User: The target is a protein from Mediterraneibacter, classed with lactoylglutathione lyase and related lyases.

Its sequence is: MRLRNILIVVEDIEKSKKFYHDLFGLDVILDNEENVILTEGLVLQEKTIWKNFLERDIISENNSCELYFEEKNIEAFVEKLDKLYPDIKYVNRLMTHSWGQKIVRFYDLDGNLIEVGTPM

The starting design, a 91-residue minibinder, is: MTRRQRKLERIARRNQRRIRRLLREYEREAESEKAKEATRFARRRLRKFNRKVKRRIESVPEDDDEDETENIVNTAYRLQIMEVKYYAGNQ

Predicted starting complex, target first:
């Protein structure tokens, strides 16, 4: 058994493609307009289709999972994030753990939780 | 055609048969003109999708990760079933 994909739900596929490319360099592998397979096994799924398929509400900012990304130069990343997405909603600002790792947490455009951290 | 492309083509054909069967069920059940238009739209999208998958298979490099490439194709078809249900089944 292998973990094949992580699917996140988004309202605007094109905006989310740009968001994940701008911030994390994820490239499009296959673009089916209402679903997009990105590198690293990440799938973007259009919200209305997903809600209809599950017959359940999609709950933004539910904090039930996170996407974790590793970044050596986290200060430059935060500068880029603030410049490109000035309305981004932070969960916590850039901070340093007692063991020396720096991290930042924010929501993507649709309330999916993201953490970026320096290498351990 | 390479061995990898032949395997991917077999995977695609199997999934295409499954999705076409599902779409034919919606087509048989469509009674209103709105429902018939929905199935025609779903069929046009399925044709566009199949062309995208074919182009992806044709562009697979010889040194690709075979298991990962198969996963991409399988994932695309898994999600396409949901799109067919959305467009053809909800009218």
């Amino acid at each position: 058994m292998r973990l094949r994909n992580i699917l996140i739900v988004v309202e605007d596929i094109e905006k989310s493609k740009k968001f994940y490319h701008d911030l994390f360099g994820l490239d499009v592998i296959l673009d089916n307009e209402e679903n997009v397979i990105l590198t690293e096994g990440l799938v973007l799924q259009e919200k209305t289709i997903w809600k209809n398929f599950l017959e359940r509400d999609i709950i933004s900012e539910n904090n039930s999972c996170e996407l974790y990304f590793e970044e050596k130069n986290i200060e430059a990343f935060v500068e880029k994030l603030d410049k490109l997405y000035p309305d981004i909603k932070y969960v916590n600002r850039l901070m340093t753990h007692s063991w020396g790792q720096k991290i930042v947490r924010f929501y993507d455009l649709d309330g999916n939780l993201i953490e970026v951290g320096t290498p351990m | 055609m390479t061995r990898r492309q032949r395997k991917l083509e077999r995977i695609a054909r199997r999934n295409q048969r499954r999705i076409r069967r599902l779409l034919r069920e919606y087509e048989r059940e469509a009674e209103s003109e709105k429902a018939k238009e929905a199935t025609r739209f779903a069929r046009r999208r399925l044709r566009k999708f199949n062309r995208k998958v074919k182009r992806r298979i044709e562009s697979v490099p010889e040194d690709d990760d075979e298991d990962e490439t198969e996963n991409i194709v399988n994932t695309a078809y898994r999600l396409q079933i949901m799109e067919v249900k959305y467009y053809a089944g909800n009218q």

What does the site look like?

Reply: The target's strands present hydrophobic I29, L30 and I37 alongside polar N35. Its loops supply basic R2 and R4, neutral N5 and N32, and acidic E33 and E34, while a helical patch runs from T48 to F53. The binder faces this surface with helices 2 and 3. All structures and binding outcomes here are computed, and none has been checked by experiment.

User: What does K to R at binder position 48 do?

Reply: Predicted binding is essentially unchanged, so K48 stays. Either side chain reaches from helix 2 to form a salt bridge with the target's E33, which suggests that the two positive groups serve equally well.

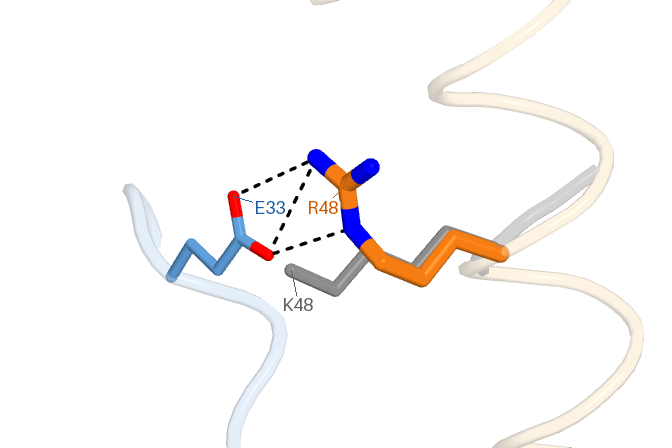
K to R at position 48 is shown with the old side chain gray, the new one orange and the target's E33 blue. Here and below, any dashes link polar atoms that lie close in one sampled model; the text follows the consensus of the predictions, so the two can differ.

User: What about R to Y at position 45 with A to I at position 76?

Reply: This mutant is less likely to bind, by the model, and is dropped. On helix 2, R45 forms a salt bridge with the target's E33 and a hydrogen bond to its N32 backbone. On helix 3, A76 grazes the target's L30, N32 and I37. The mutant cannot be placed reliably, so lost charge and crowding are only possible explanations.

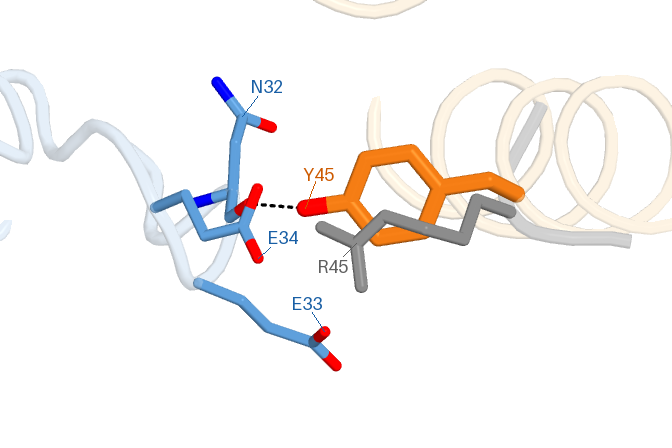
R to Y at position 45 appears beside the target's N32, E33 and E34.

User: And A to E at position 76 alone?

Reply: The predicted effect is negative, so alanine remains. Again there is no dependable bound structure. Alanine already lies close to the target's L30 and I37, so a longer, charged side chain may lack both room and suitable partners.

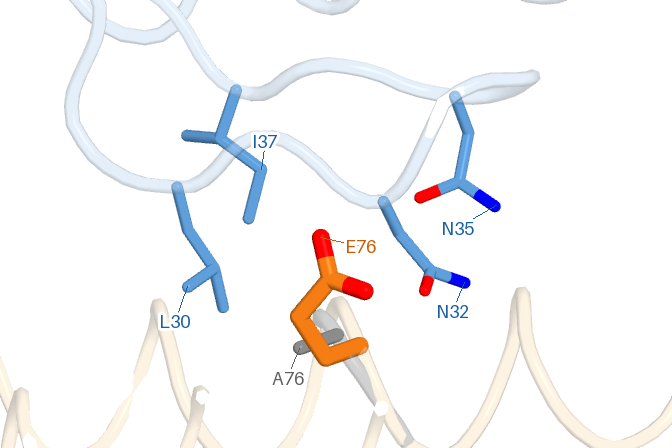
A to E at position 76 is drawn with the target's L30, N32, N35 and I37.

User: How does K to R at position 52 fare with E to L at position 68?

Reply: The pair is predicted to weaken binding and is set aside. On helix 2, R52 keeps lysine's hydrogen bond to the target's D31 backbone, lies against D31 and E33, and adds a salt bridge to E33. On helix 3, E68 brushes the target's R2, whereas leucine finds no lasting partner. Removing a negative charge near R2 may outweigh the gains, but the changes are not separated.

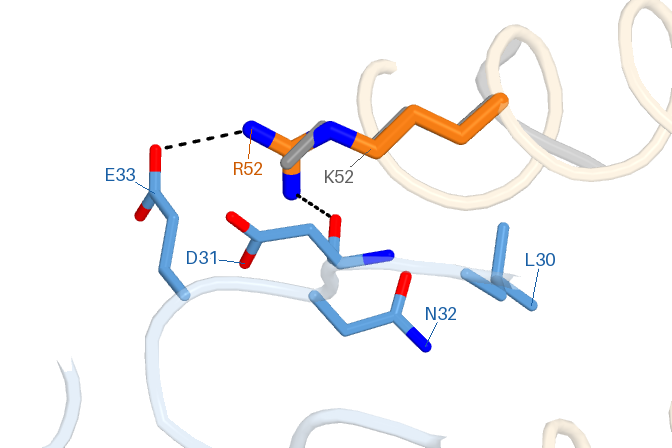
K to R at position 52 is shown with the target's L30, D31, N32 and E33.

User: What happens with I to V at position 72?

Reply: The prediction hardly moves, and I72 stays. Isoleucine on helix 3 rests against the target's I29, and valine meets both I29 and I37. Either branched hydrophobic side chain seems to suit this patch.

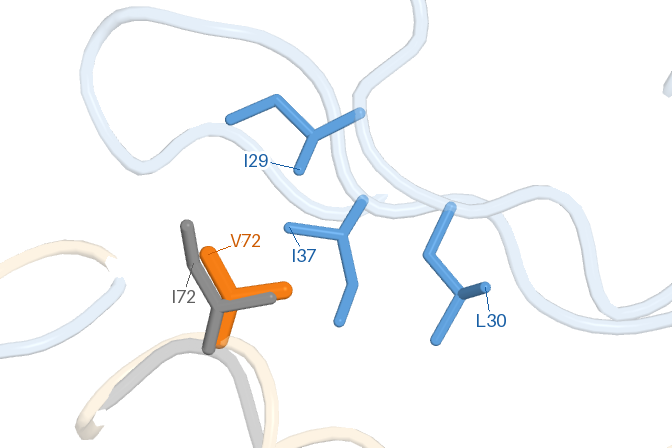
I to V at position 72 appears with the target's I29, L30 and I37.

User: What about F to H at position 49 with A to R at position 76?

Reply: By the model, binding becomes less likely, and neither is kept. F49 on helix 2 originally leans on the target's N32, but the mutant's placement is too uncertain to read contacts. Arginine may crowd position 76, consistent with the isoleucine and glutamate mutants, though histidine could also contribute.

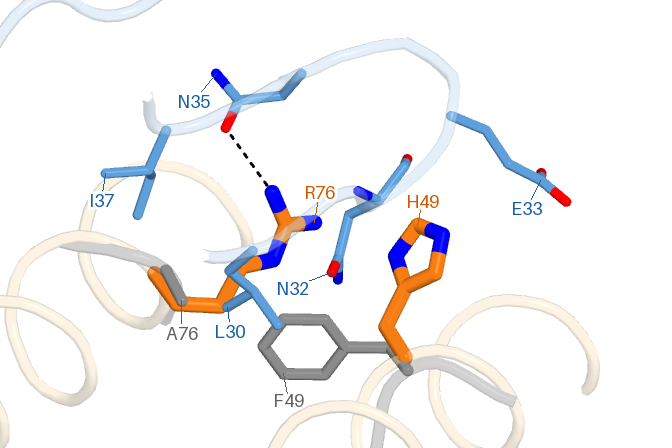
A to R at position 76 and F to H at position 49 are drawn with the target's L30, N32, E33, N35 and I37.

User: And E to V at position 83?

Reply: This is predicted to strengthen binding, and the mutant becomes the best design so far. Glutamate on helix 3 hydrogen bonds to the target's N35, while valine sits against its E34. The binder's K48 also settles against the target's E33. Removing a negative charge beside this acidic loop plausibly matters more than losing the hydrogen bond.

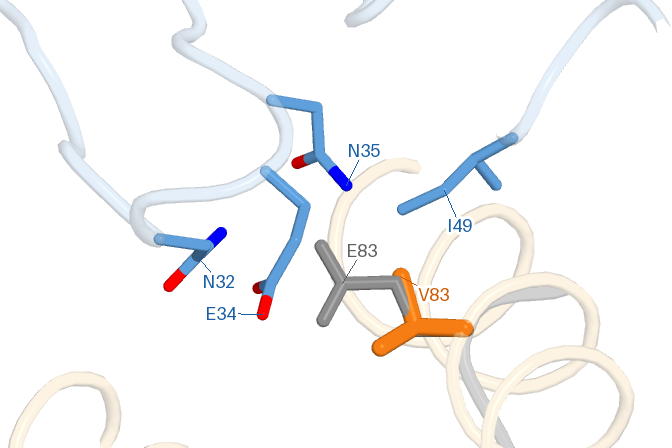
E to V at position 83 is shown with the target's N32, E34, N35 and I49.

User: With V83 in place, what about R to S at position 45 and K to T at position 48?

Reply: The predicted effect is negative, so both are discarded. R45 forms salt bridges with the target's E33 and E34, and K48 with E33. Serine only skims E34, and threonine makes no consistent contact. These short, neutral side chains probably lack the reach and charge that suit the loop.

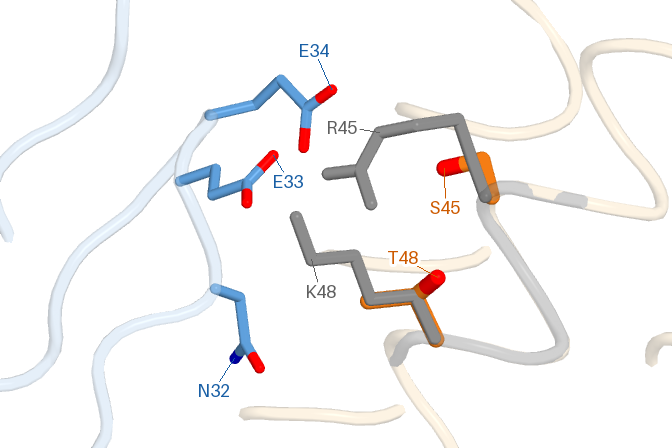
R to S at position 45 and K to T at position 48 appear with the target's N32, E33 and E34.

User: What comes of R to K at position 45 with M to P at position 82?

Reply: The mutant is more likely to bind, by the model, and both changes carry forward. K45 preserves the salt bridges to the target's E33 and E34. On helix 3, methionine contacts the target's Q45, I49, W50 and F53, while proline keeps only F53. However, the binder's L79 now reaches the target's L7, and its K85 reaches F53. Proline often bends helices and may reseat this one, but neither change can be credited alone.

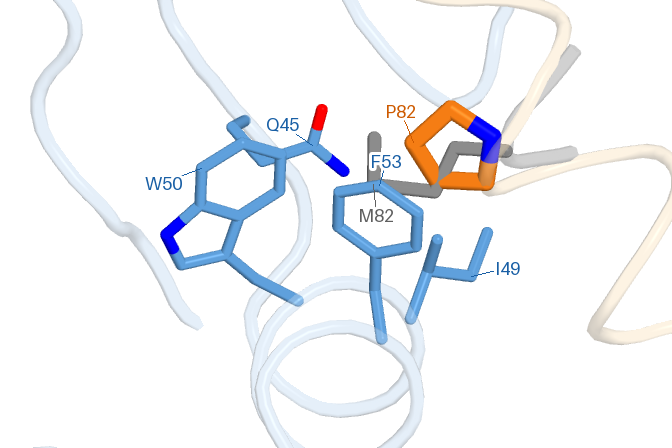
M to P at position 82 is drawn with the target's Q45, I49, W50 and F53.

User: How about P to R at position 82 with Y to N at position 87?

Reply: Predicted binding weakens sharply, so P82 and Y87 stay. Arginine touches the target's W50 as well as F53, but the binder's L79 and K85 lose their contacts with the target's L7 and F53. Y87 on helix 3 lies against the target's E34 and hydrogen bonds to it, while the shorter asparagine holds no contact. Either set of losses could matter.

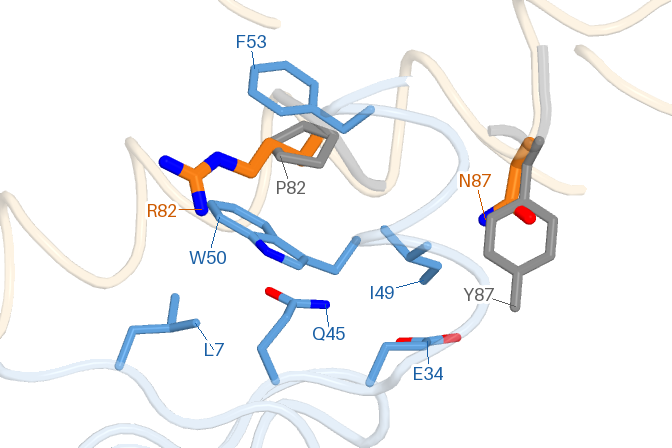
P to R at position 82 and Y to N at position 87 are shown with the target's L7, E34, Q45, I49, W50 and F53.

User: And V to N at position 83 with Y to I at position 86?

Reply: This mutant is much less likely to bind, by the model, and is dropped. Asparagine trades valine's contact with the target's E34 for glancing ones nearby. On helix 3, Y86 spans the target's T48, I49 and N52, whereas isoleucine misses T48. The binder's K52 also loses a salt bridge to the target's E33. A looser fit may be responsible.

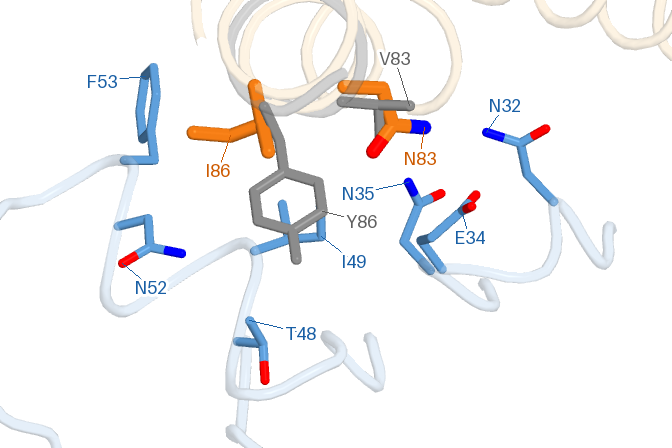
Y to I at position 86 and V to N at position 83 appear with the target's N32, E34, N35, T48, I49, N52 and F53.

User: What about T to F at position 75 with V to N at position 83?

Reply: Together they are predicted to weaken binding, and neither is retained. T75 on helix 3 hydrogen bonds to the target's N5 and touches I37. Phenylalanine lies against N5 and V43 but cannot form that bond, and the binder's R78 loses its own bond to N5. New hydrogen bonds from N83 to the target's E34 and from N71 to its N5 apparently do not compensate.

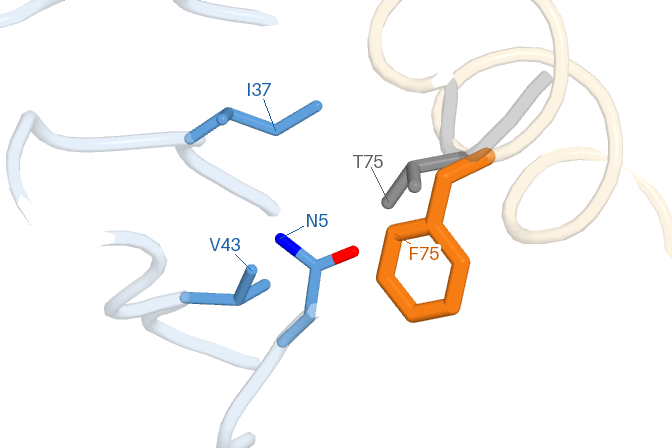
T to F at position 75 is drawn with the target's N5, I37 and V43.

User: What do R to I at position 56 and I to R at position 72 do?

Reply: Their predicted effect is negative, leaving the best design so far as it is. On helix 2, I56 turns a faint contact with the target's L30 into a firmer one. R72 still meets the target's I29, but brings charge to a hydrophobic patch, a plausible cost.

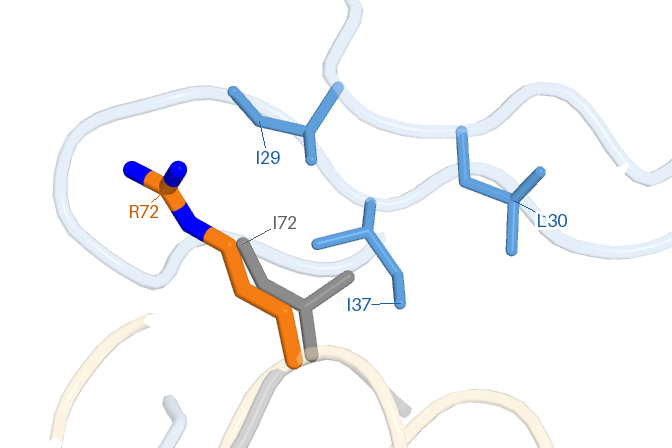
I to R at position 72 is shown with the target's I29, L30 and I37.

User: And F to L at position 49 with R to Y at position 56?

Reply: Binding is predicted to strengthen, and both join the best design so far. Leucine keeps phenylalanine's contact with the target's N32. Tyrosine rests on the target's I29, which arginine only grazes. The binder's I72 also gains contact with the target's I37, and its Q80 hydrogen bonds to N32. Better hydrophobic coverage may explain the gain, though each change's share is unknown.

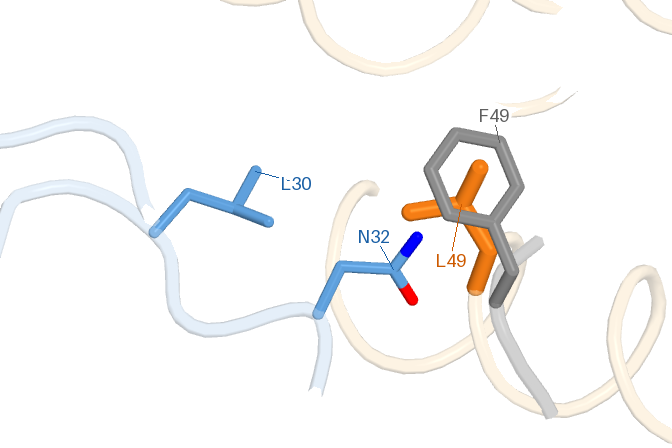
F to L at position 49 appears beside the target's L30 and N32.

User: What about V to M at position 53?

Reply: The predicted effect is neutral, so valine stays. Both side chains on helix 2 only skim the target's L30, and the extra length seems to add little.

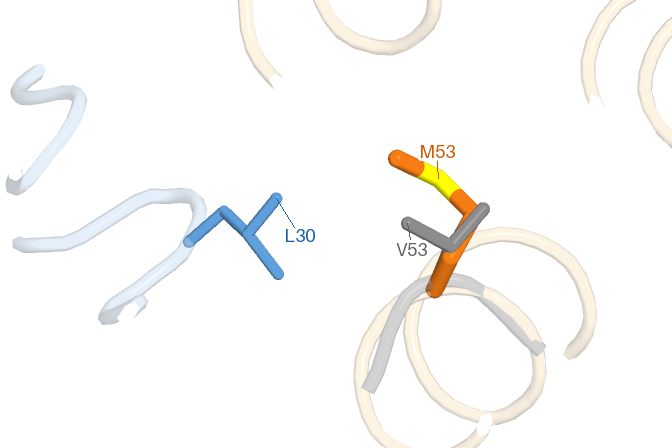
V to M at position 53 is drawn beside the target's L30.

User: And Y to F at position 56?

Reply: The mutant is about as likely to bind, by the model, and Y56 remains. Both rings lie against the target's I29, suggesting that the hydroxyl is dispensable.

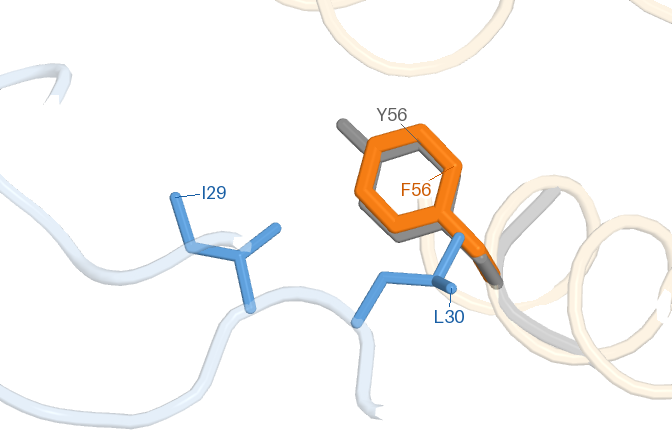
Y to F at position 56 is shown with the target's I29 and L30.

User: How does L to N at position 79 fare with P to V at position 82?

Reply: The predicted effect is strongly negative, and both are rejected. N79 on helix 3 keeps leucine's contact with the target's N35 and adds a hydrogen bond. Valine meets the target's W50 and F53, while the binder's K85 loses F53. These contacts do not explain so large a drop, although burying a polar group or altering the helix shape might.

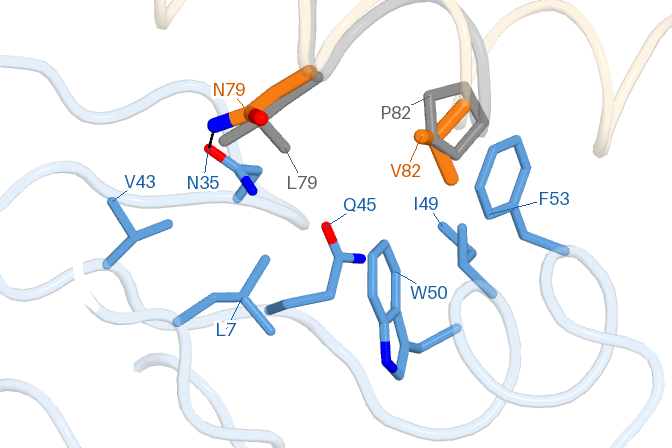
L to N at position 79 and P to V at position 82 appear with the target's L7, N35, V43, Q45, I49, W50 and F53.

User: Which design comes out best overall?

Reply: The one carrying K45, L49, Y56, P82 and V83 is far more likely to bind than the start, by the model, and its interface is confidently predicted.

Its sequence is: MTRRQRKLERIARRNQRRIRRLLREYEREAESEKAKEATRFARRKLRKLNRKVKRYIESVPEDDDEDETENIVNTAYRLQIPVVKYYAGNQ

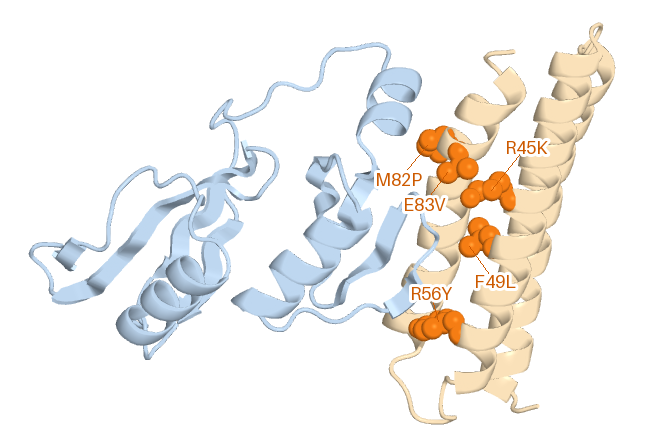
The whole complex shows the target in pale blue and the binder in pale orange, with side chains that differ from the start as orange spheres.

User: What does this target want from a binder?

Reply: The predictions favor matching its charges, with long, positive side chains at binder positions 45 and 48 facing the target's acidic loop, and valine over glutamate at 83. The binder's D67, never varied, pairs with the target's R2 and R4. Around the target's I29, L30 and I37, they favor an aromatic ring at 56, isoleucine or valine at 72 and a small alanine at 76.

Elsewhere, the favored design sets L49 against the target's N32, the T75 hydroxyl by its N5, L79 against its N35 and P82 against its F53. Y86 covers the target's helical patch, and Y87 hydrogen bonds to its E34. These preferences come from paired changes, so each is less certain.

The predictions argue against enlarging position 76, putting arginine at 72, removing the charges at 45 and 48, or placing asparagine at 79, 83 or 87, again mostly on paired evidence. An added contact or hydrogen bond does not by itself mean stronger predicted binding.